The target is a DUF1311 domain-containing protein from Pseudomonas.

Target sequence: MKMHFKLPLIALSMAACLSANADDSAIIGKECAASNSCVTQTLKDFYAKILPMKLTPAITLTDFNIQQDISVASVLLTQTREQLIETPAEARELSATLDQYAKQMTCGVSQGIEQYYLRTGGQIIWKYYFSDGEYFDSRAFSGCN

Starting minibinder sequence: DEDSSKNLAILLMLNKLKPFLSFSYNIYMQLMSFANKNPEKLKEFIEEFIEWEKEFIEKFKEFIEELLEE

A model of the two together, with the target as the first chain:
């Protein structure tokens, strides 16, 4: 038990060391970071190489339709509504948990390319679906404040 | 430039690792508490997380290898 628990903590520690002080404008260039079309194309190229991707064992990012004005990320859960929700309070808690994750994916890197996309006029909508494809909820980001 | 493009993609992927790895375990465990309140499921959830880490590392290797091939 303790050995399995420590394995994820070790991985998290290594990632923290690798990701310190990231600023994606240093990677893509400040002219690109200020251009919605450049940031949009960079996001398209990046996500085209990695999707679909399990973001956790319980969540798969199945699609990310990236356009200059509005982009839509589609997230598939591994469970059905009936497996996750018995009460309205549980529905609200699940939505809040998914929103926290979506915010971390969109805004977790303080100078990340998704933030530059939002700053240049883009909007990101995260849509959550149960394992049978039933729509659950969504969260829109126009900024990270 | 092909080398600059490959470096750009690698660096962007490394920056994405931070939100995954910093929150993956905690978010996964939080989501699974909704699905099952059974303590015996905890071992299964941890084992699923470990398998996901192995698959994630393998996808990351494939991503790097594809970029180097180009």
């Amino acid at each position: 038990m303790k050995m399995h628990f420590k394995l994820p903590l070790i991985a998290l520690s290594m990632a923290a060391c690798l990701s310190a002080n990231a600023d994606d404008s240093a990677i893509i260039g400040k002219e690109c970071a200020a251009s919605n079309s450049c940031v949009t194309q960079t996001l398209k190229d990046f996500y085209a190489k990695i999707l679909p991707m399990k973001l956790t064992p319980a969540i798969t990012l199945t699609d990310f339709n990236i356009q200059q004005d509005i982009s839509v990320a589609s997230v598939l859960l591994t469970q059905t509504r009936e497996q996750l929700i018995e009460t309205p309070a549980e529905a609200r808690e699940l939505s809040a948990t998914l929103d926290q994750y979506a915010k971390q994916m969109t805004c977790g890197v303080s100078q990340g390319i998704e933030q530059y996309y939002l700053r240049t006029g883009g909007q990101i909508i995260w849509k959550y679906y149960f394992s049978d494809g039933e729509y659950f909820d969504s969260r829109a980001f126009s900024g990270c404040n | 430039d092909e080398d600059s493009s490959k470096n750009l993609a690698i660096l962007l992927m490394l920056n994405k690792l931070k939100p995954f790895l910093s929150f993956s375990y905690n978010i996964y465990m939080q989501l699974m508490s909704f699905a099952n309140k059974n303590p015996e499921k905890l071992k299964e959830f941890i084992e699923e997380f470990i398998e996901w880490e192995k698959e994630f590392i393998e996808k990351f290797k494939e991503f790097i290898e594809e970029l180097l091939e180009e």

All structures and effects described here are computed predictions, and none has been confirmed by experiment.

Binder F34, in the first helix, rests against target E93 and L94. If the F34L mutant were built, would it outbind the starting design?

Most likely yes, according to the prediction, and it becomes the current lead. Leucine keeps those neighbors and adds target E90, although binder F20 loses target M53. A smaller, flexible hydrophobic side chain may settle more easily against this target helix.

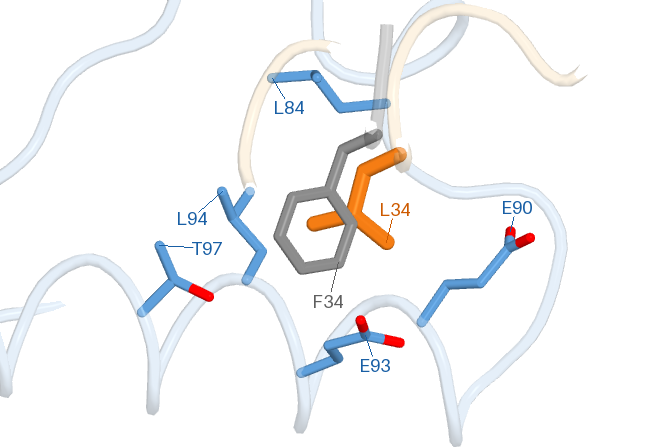
F34L near target E90, E93 and L94, with the old side chain gray, the new one orange and target residues blue. Only one of the repeated predictions is pictured each time, with dashes for its possible hydrogen bonds; only those that persist from model to model count as bonds in the text.

Binder L11 touches target M14, L12 touches target I27, and S24 hydrogen-bonds to target Y101 and the L55 backbone. Briefly, what does L11I+L12R+S24A mean for binding?

No predicted effect, so the current lead stays. I11 and A24 only graze the target, R12 finds no lasting partner, and the binder repositions. The contacts don't explain why these losses cost so little.

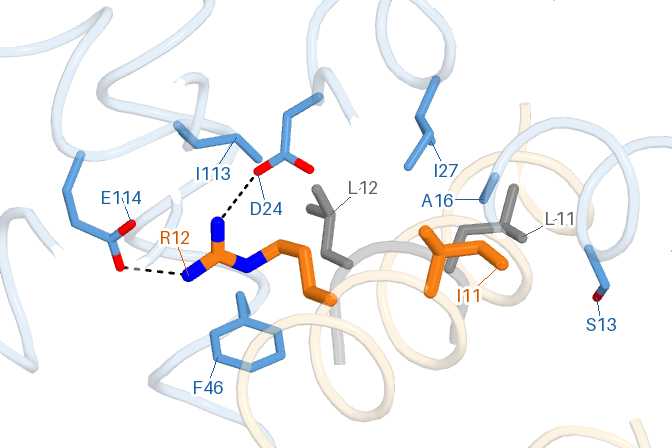
L11I and L12R near target S13, I27 and F46.

Besides S24's hydrogen bonds, the binder has L31 against target I59 and T97, and L34 against target E90, E93 and L94. Does S24V+L31V+L34N do anything to binding?

Yes, it greatly weakens predicted binding, leaving no reliable placement on the target. Shortening one leucine and making the other polar could strip away hydrophobic contact, but any of the edits may be responsible.

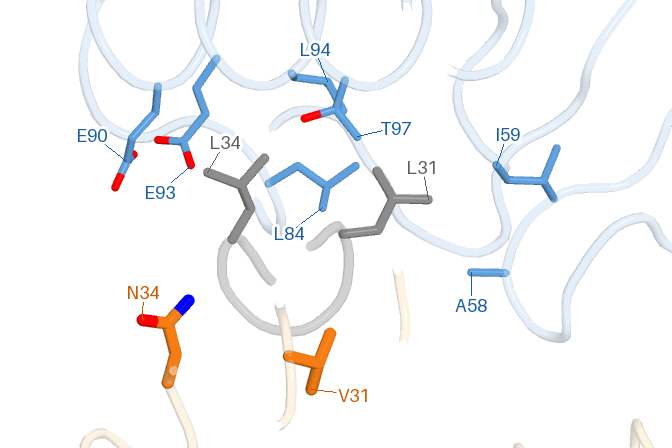
L31V and L34N, laid onto the earlier design's pose, near target I59, E90 and L94.

Binder Q30 touches target T97 and hydrogen-bonds to it. Would a Q30K mutant beat the current lead?

Probably not; they are predicted to be about even, and the edit is dropped. Lysine still meets target T97, without the hydrogen bond and with the binder repositioned, suggesting that this bond is dispensable.

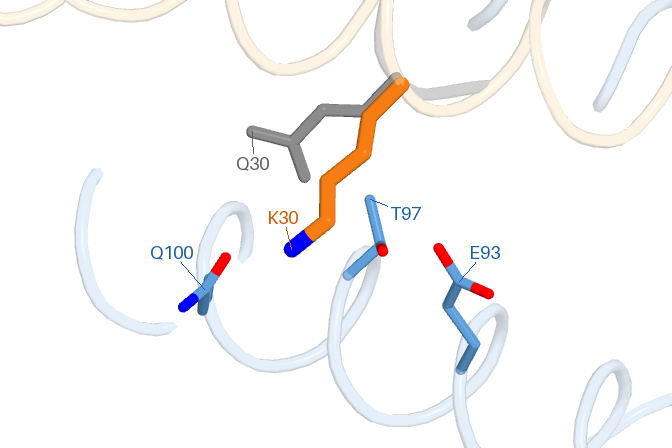
Q30K near target E93, T97 and Q100.

Binder I27 contacts target T97, Q100 and Y101. In the second helix, W52 covers target K54 through P57 and hydrogen-bonds to the K54 backbone, while E53 has no regular partner. How about I27T+W52F+E53K?

It improves predicted binding and becomes the current lead. F52 covers the same stretch without the hydrogen bond, T27 keeps only target Y101, and K53 stays free. Binder F23 trades target Q100 for G108, and S24 gains target T56. Smaller side chains may let the binder seat better, though no edit can be credited alone.

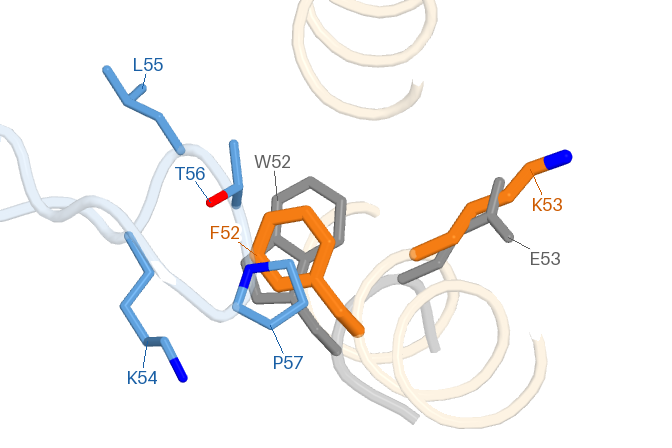
W52F and E53K near target K54, L55, T56 and P57.

Binder M13 leans on target F46, and F52 lies along target K54 through P57. Does M13K+F52Y change binding at all?

Yes, the modelled binding is far weaker, with no convincing docked arrangement. A charge beside the target's phenylalanine, or a hydroxyl at a snug ring contact, could be costly; this mutant cannot separate the two.

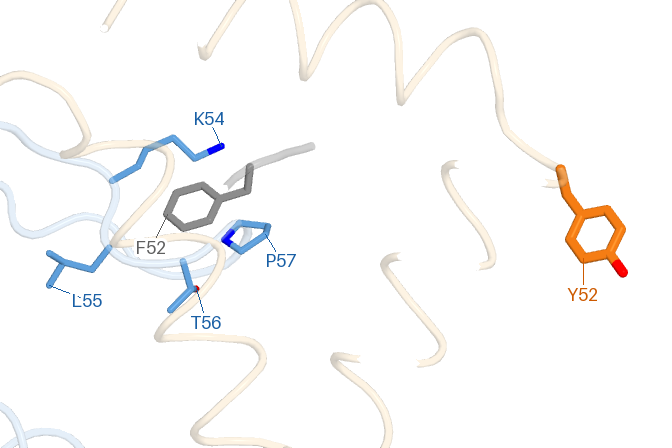
F52Y, laid onto the earlier design's pose, near target K54 through P57.

Binder P19 touches target V109, L34 touches target E90 and L94, and F63 touches target I50. If built, would P19S+L34F+F63E outdo the current lead?

Probably not; the prediction has them level, so the lead stands. S19 loses its partner and E63 only brushes target K49, while F34 meets target L84, E93 and L94. Binder F20 picks up target F46 and I50, perhaps compensating. Leucine's earlier edge at position 34 may depend on context or be masked here.

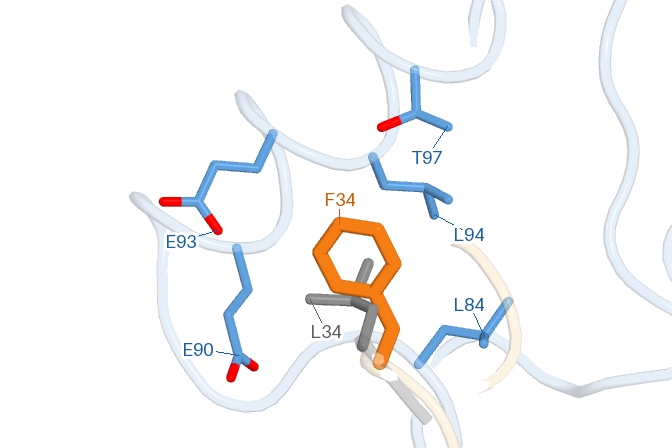
L34F near target L84, E93 and L94.

Binder K37, in the loop between the helices, forms a salt bridge with target E90. In short, what does K37I do for binding?

It severely impairs predicted binding. Isoleucine cannot pair with the glutamate and makes no lasting contact, and binder S24 slips off target T56. Since this is a lone edit, the charge pair is probably an important anchor.

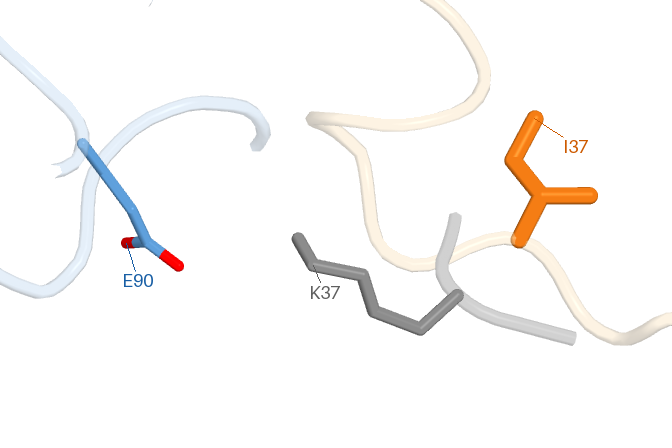
K37I near target E90.

Binder S24 hydrogen-bonds to the target L55 backbone and touches T56, binder A35 skims target Q79, Q83 and L84, and binder F63 meets target I50. Does S24Y+A35V+F63E affect binding?

Yes, it is predicted to weaken it drastically, and no credible complex emerges. F63E was tolerated in other company, so suspicion falls on the other edits. Tyrosine may simply be too large for a site that accepted serine and alanine.

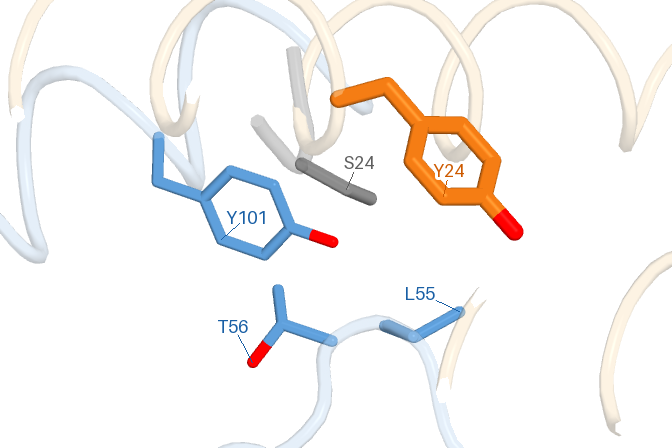
S24Y, laid onto the earlier design's pose, near target L55, T56 and Y101.

Binder F23 nestles among target Y101, Q104, M105 and G108, while binder M32 only brushes target A58 and Q79. Would F23L+M32P bind better than the current lead?

Probably not; it is predicted to fall far short, with no dependable binding position. Leucine gives up a broad aromatic face, and proline tends to break helices, so either could be the cause.

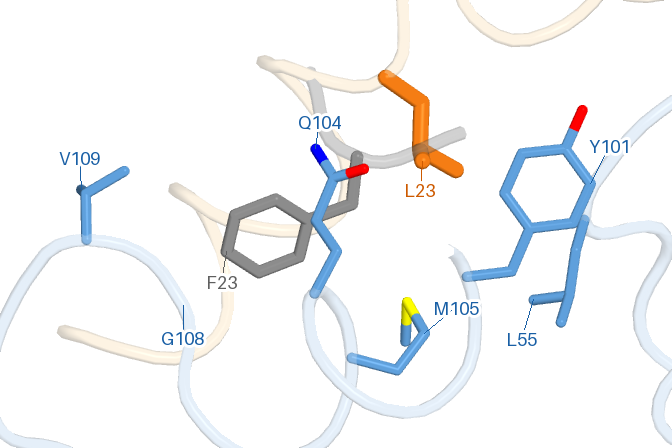
F23L near target Y101, Q104, M105 and G108.

Binder A9 touches target K49, and binder L14 has no regular partner. Briefly, what does A9L+L14R do to binding?

It improves it in the prediction, and both edits enter the current lead. L9 reaches target D45 and F46, while R14 stays free. Nearby, binder L8 gains target T42, M13 gains target K49, and L12 exchanges target I27 for I113. Fuller packing around target F46 is a plausible reason, though arginine may also suit an exposed position.

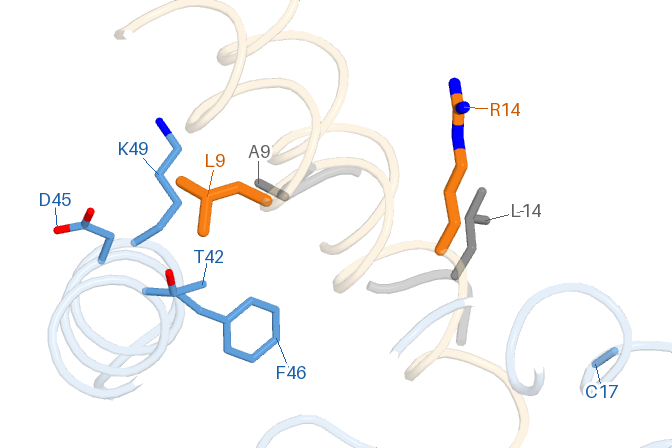
A9L and L14R near target D45, F46 and K49.

Binder S4 grazes target E31, P19 touches target V109, and F56 lies against target M53 and L55. Does S4N+P19M+F56W make any difference to binding?

Yes, it weakens predicted binding. N4 has no partner, M19 adds target M105, and W56 gives up target L55 while hydrogen-bonding to the K54 backbone. Binder F23 loses target M105 and S24 loses its backbone hydrogen bond, so the bulkier residues may be displacing useful contacts.

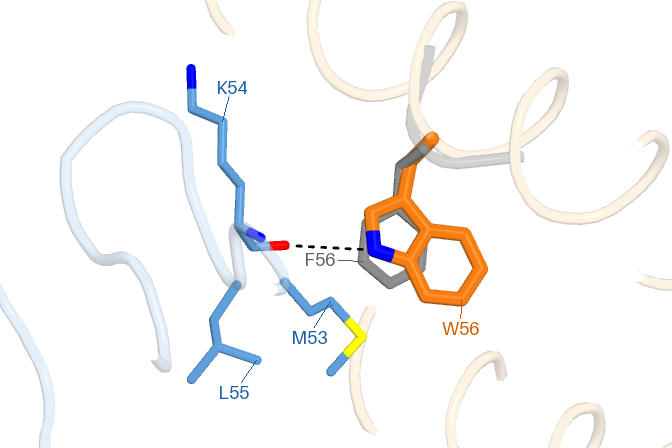
F56W near target M53, K54 and L55.

Binder Y25 lightly touches target F5, and A35 skims target Q79, Q83 and L84. Would a Y25L+A35H mutant surpass the current lead?

Probably not; its expected binding is much poorer. L25 has no lasting contact, H35 presses against target L84 and E86, and the binder moves, with F23 losing target G108 and S24 losing target T56. Histidine may pry it from its seat, although Y25L could contribute.

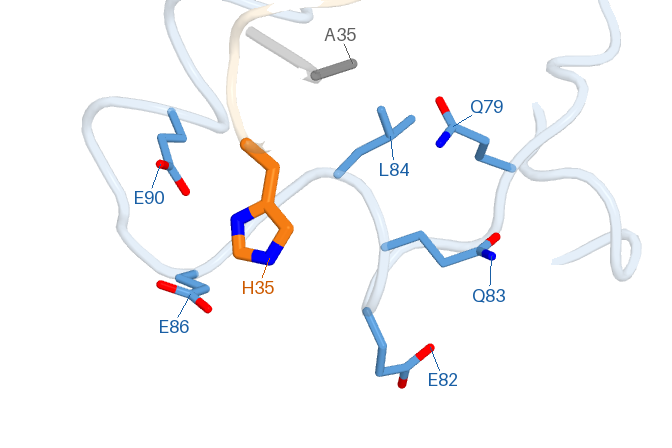
A35H near target Q79, L84 and E86.

Binder K61, in the second helix, makes no consistent contact with the target. What about K61E and binding?

No effect is predicted, and the current lead stays. Glutamate is equally unengaged, which probably explains why reversing the charge matters little despite some reshuffled contacts elsewhere.

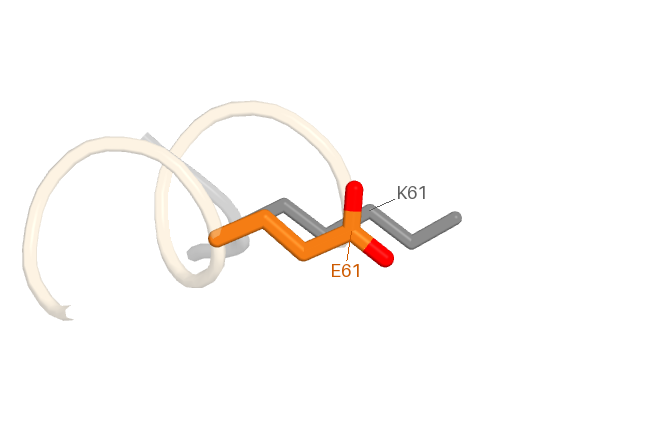
K61E, with no target residue close enough to be drawn.

Binder E48 rests against target P57. Does E48F alter binding at all?

Yes, it sharply weakens modelled binding, and the binder can no longer be placed reliably. Aromatic rings often suit proline, but binder Y28, F49 and F52 already surround this one. Another ring may crowd the site, or the lost charge may matter.

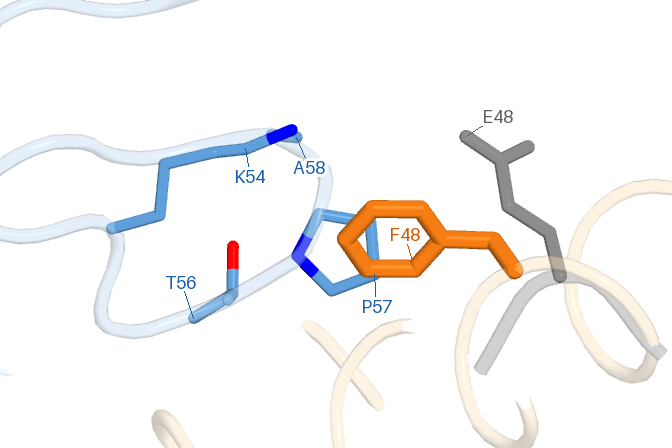
E48F, laid onto the earlier design's pose, near target T56, P57 and A58.

Binder Y28 contacts target P57 and A58, F52 covers target K54 through P57, and K59 touches target M53. If built, would Y28R+F52Y+K59M beat the current lead?

Probably not; it is predicted to lag far behind, without a trustworthy docking. Both mutants containing F52Y fare this way, which casts suspicion on the hydroxyl, but that edit is never tested alone. Losing Y28's ring could also hurt.

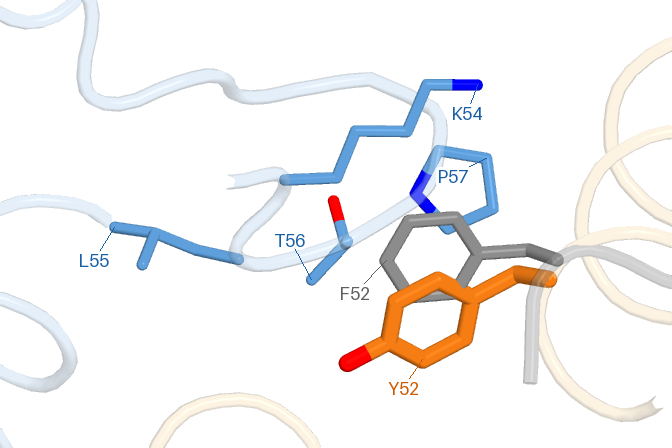
F52Y near target K54 through P57.

Binder T27 touches target Y101. In brief, how does T27M bear on binding?

It impairs predicted binding. Methionine reaches target T56, I59, T97 and L98 as well as Y101, but binder S24, L31 and L34 lose target T56, T97 and E90, respectively. The long side chain seems to gain its contacts at its neighbors' expense.

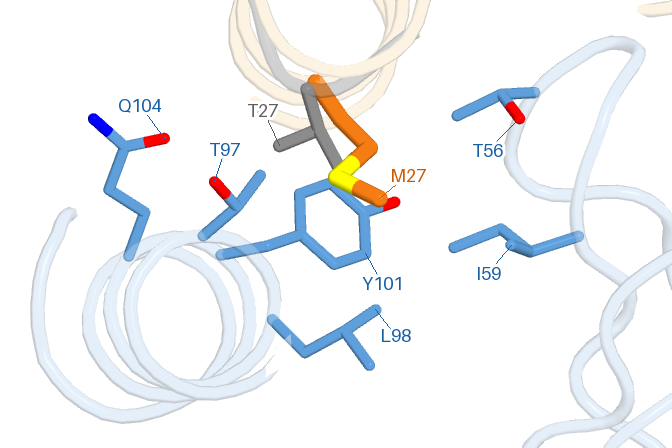
T27M near target T56, I59, T97, L98 and Y101.

Which design comes out best overall?

The one carrying A9L+L14R+I27T+F34L+W52F+E53K. It is predicted to bind far better than the start, with a confidently modelled interface.

Final sequence: DEDSSKNLLILLMRNKLKPFLSFSYNTYMQLMSLANKNPEKLKEFIEEFIEFKKEFIEKFKEFIEELLEE

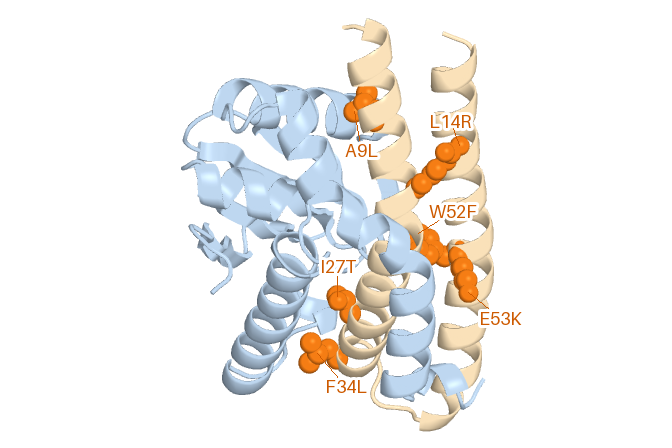
The final complex, with the target pale blue, the binder pale orange and side chains that differ from the start as orange spheres.

So what does this target want from a binder?

The predictions favor a largely hydrophobic face along the first helix: binder L9 and M13 at target F46, F20 and F23 around target M105, and L31 and L34 toward target I59 and L94. Binder Y28, F49, F52 and F56 lay aromatic rings along target M53 through A58. Binder positions 24 and 27 appear to suit small side chains such as serine and threonine.

Among charged residues, the strongest evidence supports keeping binder K37 opposite target E90, and E48 beside target P57. Salt bridges from binder K16 to target E114 and from binder E66 to target K49 are present but untested. Binder positions 30 and 61 tolerate the charge changes tried.

The predictions disfavor isoleucine at binder position 37, phenylalanine at 48 and methionine at 27. Less certainly, because the edits came in groups, they argue against added bulk at 24, 35 or 56, tyrosine at 52 and proline at 32.